Fitting a minibinder between the strands of an ABC transporter subunit

A site built largely from beta strands poses a mixed chemical problem. Backbone groups need hydrogen-bond partners, greasy side chains need cover, and nearby charges are costly to bury unpaired. The target here was a peptide ABC transporter ATP-binding protein from Kitasatospora, and the binder was a 78-residue miniprotein. All structures and outcomes below are predictions, with no experimental data behind them.

Target sequence: MTFEGRDPARLRARADRAVRGRLQFVPQHPRGSLNPALRAGEAVGFALRAHGVPRRQRAARIGELFRQVGLAPELARRLPRELSGGQLQRVAVARALATGPALVVCDEPTSALDPDTRHRLLDLLTELRERTGTAYLFVSHDLSAVARFASRTLVLRAGRVVEQGLTETLWNAPQHPYTQALLDASGPHVALAGAGLHTEPSEEPS

Starting binder: MTAKEKVEQFLKELEEELNNAPIPLSSEDALRKSVSKVTKDFSYRFIKNNLSEDELDEFIKEKREEAGSLHVSYHFAL

Computed backbone of the complex, before any changes:
């Protein structure tokens, strides 16, 4: 069953882990995604271990990741309840970056944050994209919040894609009436300043 | 197939995946979770099924340069 001391099932598990290390996920609610009994640095450390980083290198890597996301390395010793929502989101980003991912899927990464904290997180993600070469895929109900960050946008209405293309083109020349209405309600300057996050797109309940 | 062509295939197939997914309209939270899950599961399957580890770096580099970041914007039904 095994050749050269390797179990075929174990080899498949390694291959799956390598792919999972290259694709990471940032959830909407970091507080719910972090074990409340673990320090923030430990959450990042588990990601490093899962990616095969030797134990002796993890502490230095955690400090490095915290600095990359704009957190003092000392915050690695804090429990989730001792951190603000913005700090927790930065920990979730650090955890996602721990594996050196090629692609990060972000689920509403700013929706639980106040407007100023949201703006700062998007600025951080822009900087990280430029420095690390990591690609991002954002799922968000707020086109205007991520418009400057995202290069391409797919617009869904009622579960169907109604328009897609370069984000700048969608902003300047939206083709679908739904996209036009969404952008008219947001206004170009309001979207960039965070105040364009009127509750309209997020408060259109069925 | 070039890395650029694979990125174009990724975007086309993601659009099809989202259009064909059974996305619930019962609440904004259910819609969000479904769109996010479809997007994440599709991304994993596409990478696993279409790219070797060697090809993955080139695909992501090309996706970064051609698309930068992708935004999937969703809205709860009217």
């Amino acid at each position: 069953m095994t050749f050269e001391g390797r179990d075929p099932a174990r080899l498949r598990a390694r291959a799956d882990r390598a792919v999972r290390g290259r694709l990471q996920f940032v959830p909407q609610h970091p507080r719910g995604s972090l074990n409340p009994a673990l320090r923030a640095g430990e959450a990042v450390g588990f990601a490093l271990r899962a990616h095969g980083v030797p134990r002796r290198q993890r502490a230095a890597r955690i400090g490095e990741l915290f600095r990359q996301v704009g957190l003092a390395p000392e915050l690695a010793r804090r429990l989730p309840r001792e951190l603000s929502g913005g700090q927790l989101q930065r920990v979730a980003v650090a955890r996602a970056l721990a594996t050196g991912p090629a692609l990060v899927v972000c689920d509403e990464p700013t929706s639980a944050l106040d407007p100023d904290t949201r703006h700062r997180l998007l600025d951080l993600l822009t900087e990280l994209r430029e420095r690390t070469g990591t690609a991002y895929l954002f799922v968000s109900h707020d086109l205007s919040a991520v418009a400057r960050f995202a290069s391409r946008t797919l617009v869904l209405r009622a579960g169907r894609v109604v328009e897609q293309g370069l984000t700048e083109t969608l902003w300047n020349a939206p083709q679908h009436p739904y996209t036009q209405a969404l952008l008219d309600a947001s206004g170009p300057h309001v979207a960039l300043a965070g105040a364009g996050l009127h509750t309209e797109p997020s408060e259109e309940p069925s | 197939m070039t890395a650029k062509e694979k990125v174009e295939q990724f975007l086309k197939e993601l659009e099809e995946e989202l259009n064909n997914a059974p996305i619930p309209l019962s609440s904004e939270d259910a819609l969000r979770k479904s769109v996010s899950k479809v997007t994440k599961d599709f991304s994993y399957r596409f990478i696993k099924n279409n790219l070797s580890e060697d090809e993955l770096d080139e695909f992501i580099k090309e996706k970064r340069e051609e698309a930068g970041s992708l935004h999937v914007s969703y809205h709860f039904a009217l």

In the starting model, the binder's strand, residues 69 to 75, ran between two target strands, pairing with Y136 to S140 on one side and R152 to L156 on the other. Its three helices covered the neighboring surface. A script chose two binder mutations per trial, and each variant was compared with the baseline, the best design so far.

Trial 1 made L14Y and Y44Q, and the variant's affinity was estimated to be far below the baseline's. Binder L14 in helix 1 had only grazed target L137, while Y44 in helix 2 had rested against target V19 and L23. The variant could not be placed reliably. Glutamine may have covered that greasy patch poorly, or tyrosine may have been too bulky at 14.

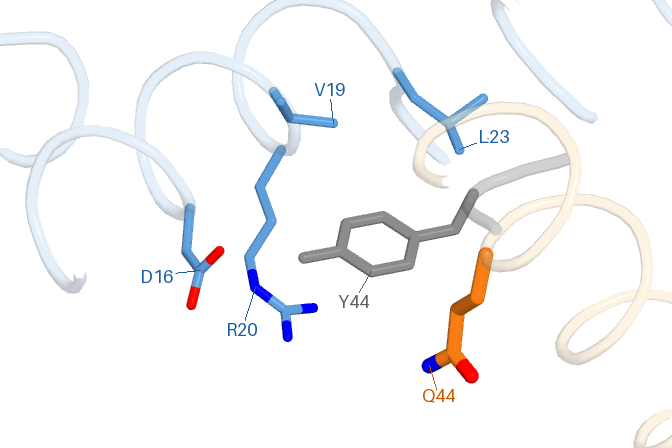
Y44Q overlaid on the earlier pose near target V19 and L23, with the old side chain gray, the new one orange and target residues blue. In every panel, a dashed line is a polar contact in that particular model; the text goes by what most predictions agree on, which may be fewer bonds.

Trial 2 combined D57I with L78F, and the predicted consequence was greatly weakened binding. Binder D57 in helix 3 had formed a salt bridge with target R22, which isoleucine cannot do. The terminal L78 had no consistent partner. With no trustworthy pose for the variant, the missing charge was only a plausible cause.

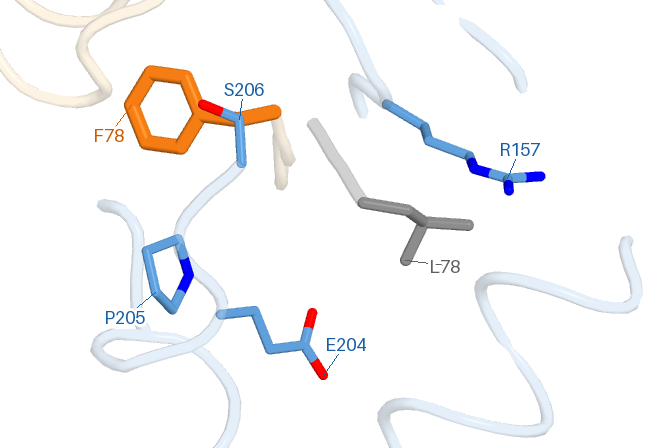
L78F overlaid on the earlier pose, with target R157, E204, P205 and S206.

In trial 3, with S69E and F76P, the modelled interaction suffered. Glutamate at the start of the binder's strand gained a salt bridge to target R129 but lost serine's backbone hydrogen bonds to target S151 and R152. Loop position 76 had no regular contact before or after, though neighboring H75 lost its pairing with target L156. Fraying at both ends of the strand probably outweighed the new charge pair.

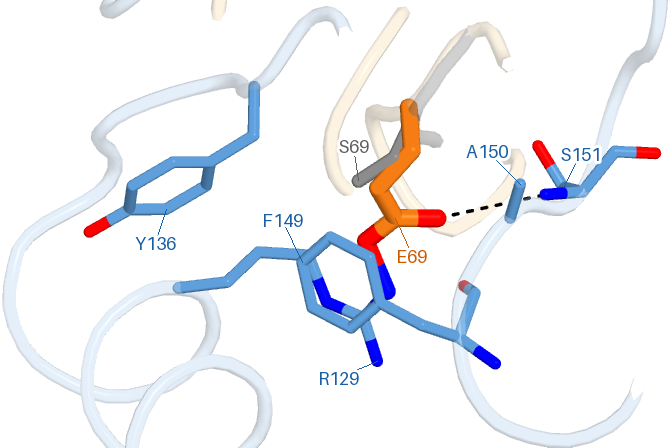
S69E with target R129, F149 and S151.

Trial 4 put G68D and H71A on the binder, and predicted affinity increased. Loop residue 68 went from brushing the target to pairing with the backbone of its Y136. Mid-strand, histidine had contacted target F138, S140, L143, V146, A150 and T153. Alanine touched only V146 but kept the backbone bonds to target R152 and L154. Longer pairing or relief of crowding could explain the gain, and both mutations entered the baseline.

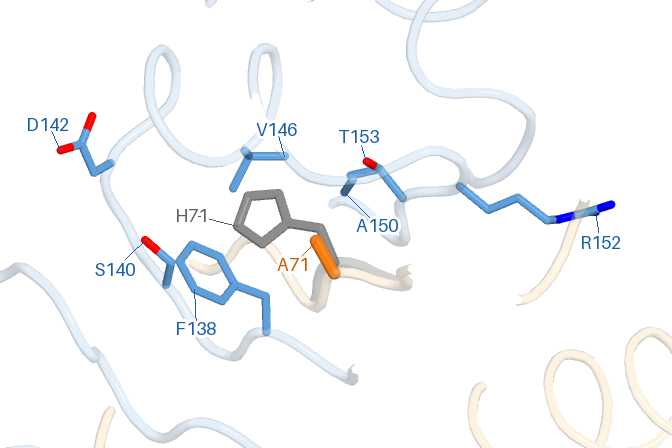
H71A among target F138, S140, V146 and T153.

Trial 5 tried E28Y and D57E, giving a lower affinity estimate than the baseline's. Binder position 28 in helix 2 lost its faint contact with target H141. Glutamate at 57 kept the charge but not the salt bridge to target R22, suggesting that side-chain length mattered too.

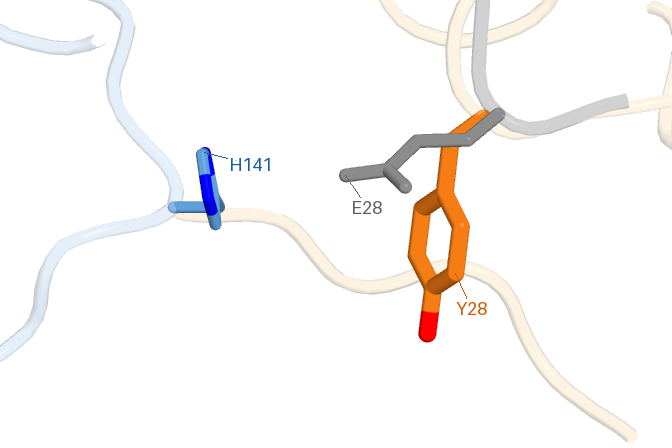
E28Y beside target H141.

Trial 6 introduced E15D and N19F, with much weaker binding as the computed result. Both helix 1 residues had leaned on target V161, and N19 had also hydrogen-bonded to its backbone. The variant had no dependable pose. Aspartate has less reach and phenylalanine has no side-chain hydrogen-bond donor, so either could have loosened this edge.

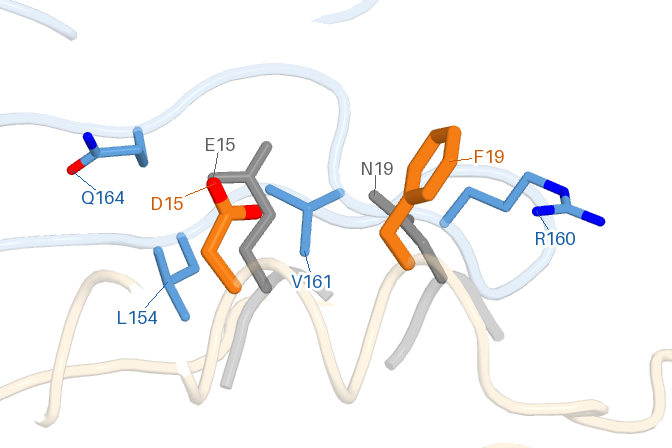
N19F and E15D with target R160 and V161.

With L14R and S36G in trial 7, the predicted interaction suffered badly. Binder L14 had been lying against target L154, and S36 in helix 2 had hydrogen-bonded to target D107. The variant's placement was uncertain. Arginine would bring charge to a greasy spot and, like the earlier tyrosine, extra bulk. Glycine would remove the hydroxyl and might destabilize the helix.

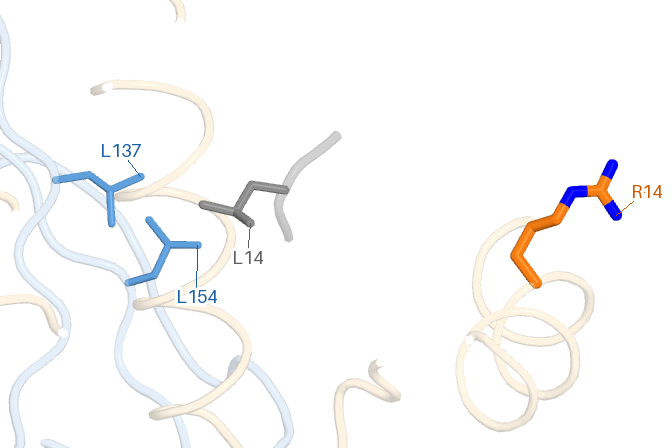
L14R overlaid on the earlier pose near target L137 and L154.

Trial 8 carried R32H and A71L, and computed affinity decreased. In helix 2, histidine hydrogen-bonded to target D107 and E108 but gave up arginine's salt bridge to D107 and its bond to target Q28. Leucine at 71 added contacts with target F138 and A150. The lost charge may have mattered, or leucine may have crowded a space better suited to alanine.

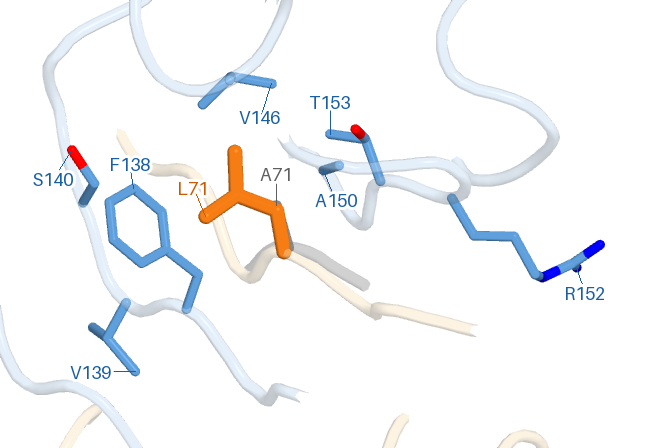
A71L among target F138, V146 and A150.

For trial 9, S36T and K40F, affinity was estimated to be above the baseline's. Threonine kept the hydrogen bond to target D107 and also reached target F25. One helical turn along, lysine had touched only F25, whereas phenylalanine spread across target L23, F25 and V105. Better cover of this nonpolar patch was the likely benefit, and both mutations were carried forward.

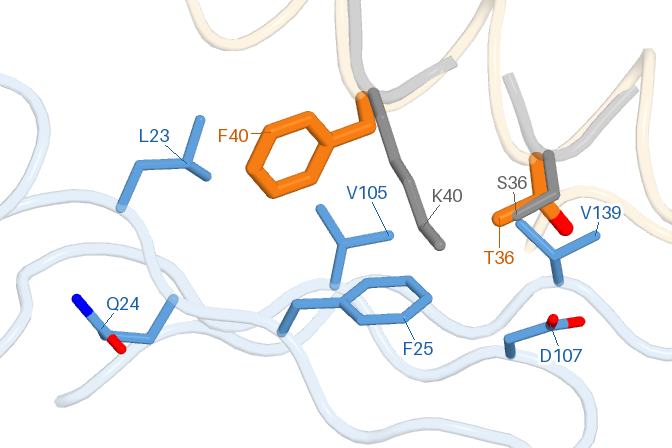
K40F and S36T with target L23, F25, V105 and D107.

Trial 10 paired A67Q with Y74N, and the expected consequence was weakened binding. In the binder's loop, position 67 lost a backbone hydrogen bond to target S151. On the strand, Y74 had hydrogen-bonded to target E108, paired with S140 and nestled against V139, H141 and L156. Asparagine held none of these contacts and the pose shifted, suggesting that the ring had been an anchor.

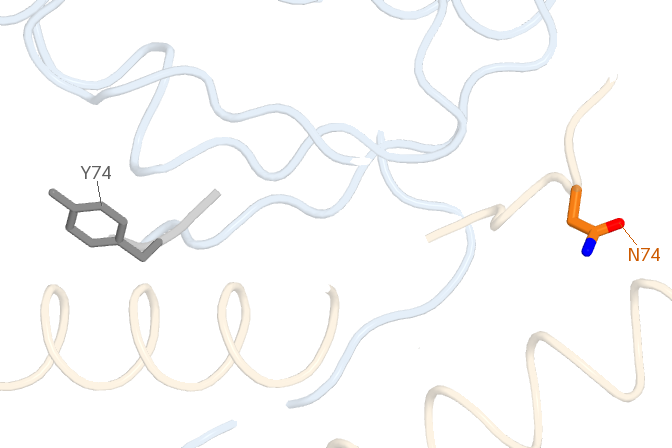
Y74N with the old binder overlaid on the new pose and no target residue near enough to draw.

Under R32T and S43I in trial 11, the modelled interaction suffered heavily. Threonine only touched target E108, abandoning arginine's links to target Q28 and D107. Isoleucine in helix 2 extended serine's contact with target L23 to L103 and L137, while binder F10 lost those same two partners. The larger residue may have displaced F10, compounding the lost salt bridge.

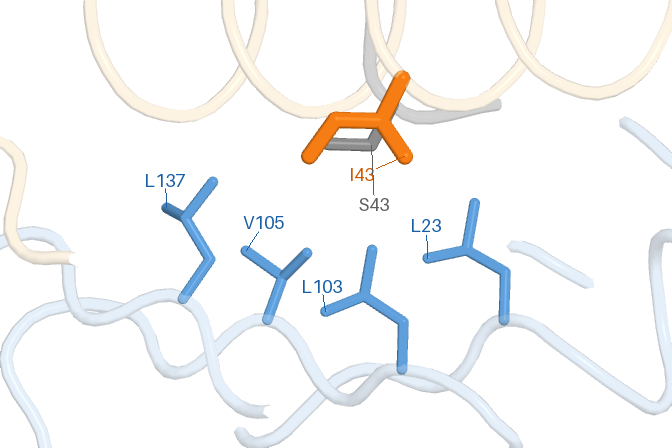
S43I with target L23, L103 and L137.

Trial 12 placed F10W and S43N on the binder, and predicted affinity fell steeply. F10 in helix 1 had sat against target L103 and L137, with S43 nearby against target L23. No credible pose emerged. Both replacements were larger and may have overfilled this corner, consistent with the isoleucine result.

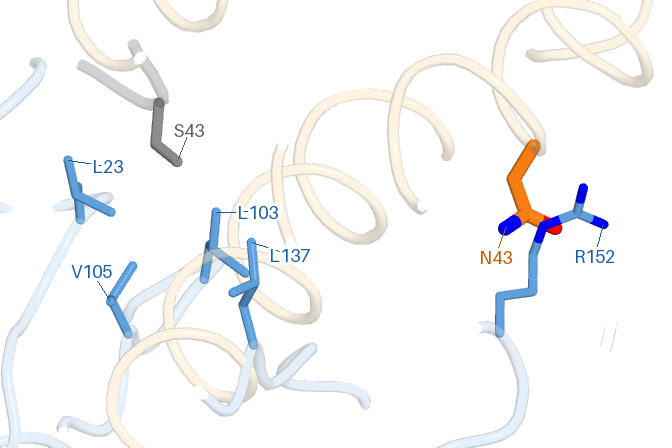
S43N overlaid on the earlier pose near target L23, L103 and L137.

Trial 13 made T39L and K63F, and the estimated affinity was far above the baseline's. In helix 2, threonine had contacted target L137 and V139, yet leucine only skimmed V139. In helix 3, lysine had lacked a regular partner, while phenylalanine settled on target A135. Binder I60 also reached A135, and R64 hydrogen-bonded to the backbone of target R129, although F10 lost its contacts. Helix 3 may have seated better, but the contacts did not fully explain so large a gain. Both mutations joined the baseline.

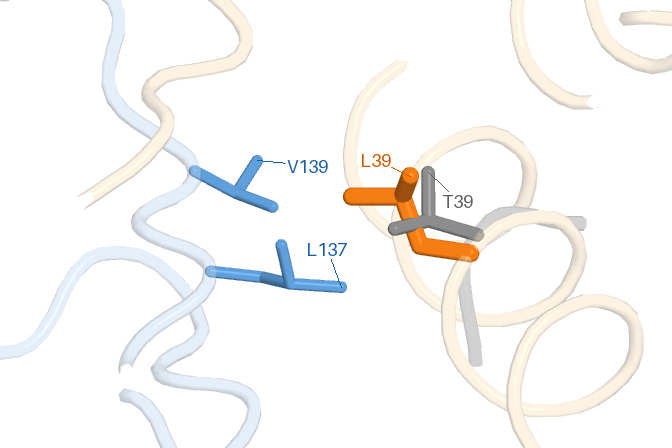
T39L beside target L137 and V139.

Trial 14 tested L25D and L70Y, with roughly preserved binding as the predicted outcome. Binder loop residue 25 lost its contact with target A158. Tyrosine at 70 reproduced leucine's strand pairing and its contacts with target L137, R152 and L154. Both sites seemed tolerant, unless opposing effects cancelled, and the baseline stayed unchanged.

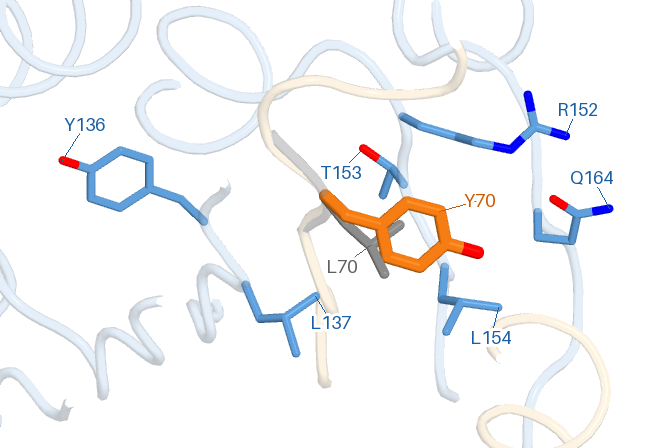
L70Y with target L137, R152 and L154.

In trial 15, with F63V and Y74Q, the computed interaction suffered. Valine still touched target A135. Glutamine kept the backbone pairing with target S140 and reached target L156, but lost tyrosine's hydrogen bonds to target E108 and H141. As with asparagine, losing the ring was a likely cost, though the smaller residue at 63 may have contributed.

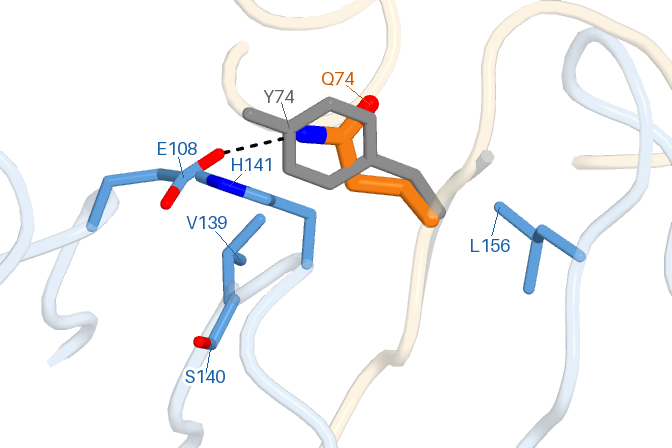
Y74Q with target E108, S140, H141 and L156.

The best design was the trial 13 variant, carrying S36T, T39L, K40F, K63F, G68D and H71A. It was predicted to bind far better than the start, with a confidently modelled interface in which binder D68 also formed a salt bridge to target R129.

Final binder: MTAKEKVEQFLKELEEELNNAPIPLSSEDALRKSVTKVLFDFSYRFIKNNLSEDELDEFIKEFREEADSLAVSYHFAL

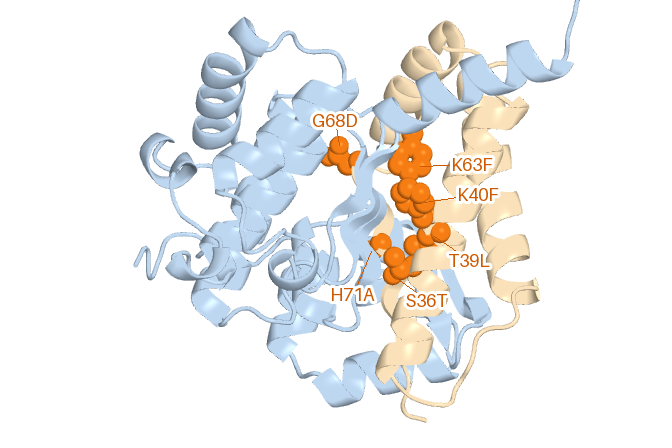
The final complex, with the target pale blue, the binder pale orange and side chains changed from the start as orange spheres.

Because mutations came in pairs, preferences at single positions remain inferences. The predictions favor a binder strand paired on both edges from 69 to 75, preceded by aspartate at 68. They favor serine at 69, leucine or tyrosine at 70, a small residue at 71, and tyrosine at 74 to reach target E108 and H141.

On the binder's helices, they favor phenylalanine at 40 over target L23, F25 and V105, phenylalanine at 63 against target A135, tyrosine at 44 over target V19, and leucine at 14 and 39. The preferred polar partners are R32 and T36 for target D107, D57 for target R22, and N19 for the backbone of target V161. They argue against enlarging binder positions 14, 43 or 71, replacing Y74 with an amide, giving up the salt bridges at 32 and 57, or trading backbone pairing for a new charge pair.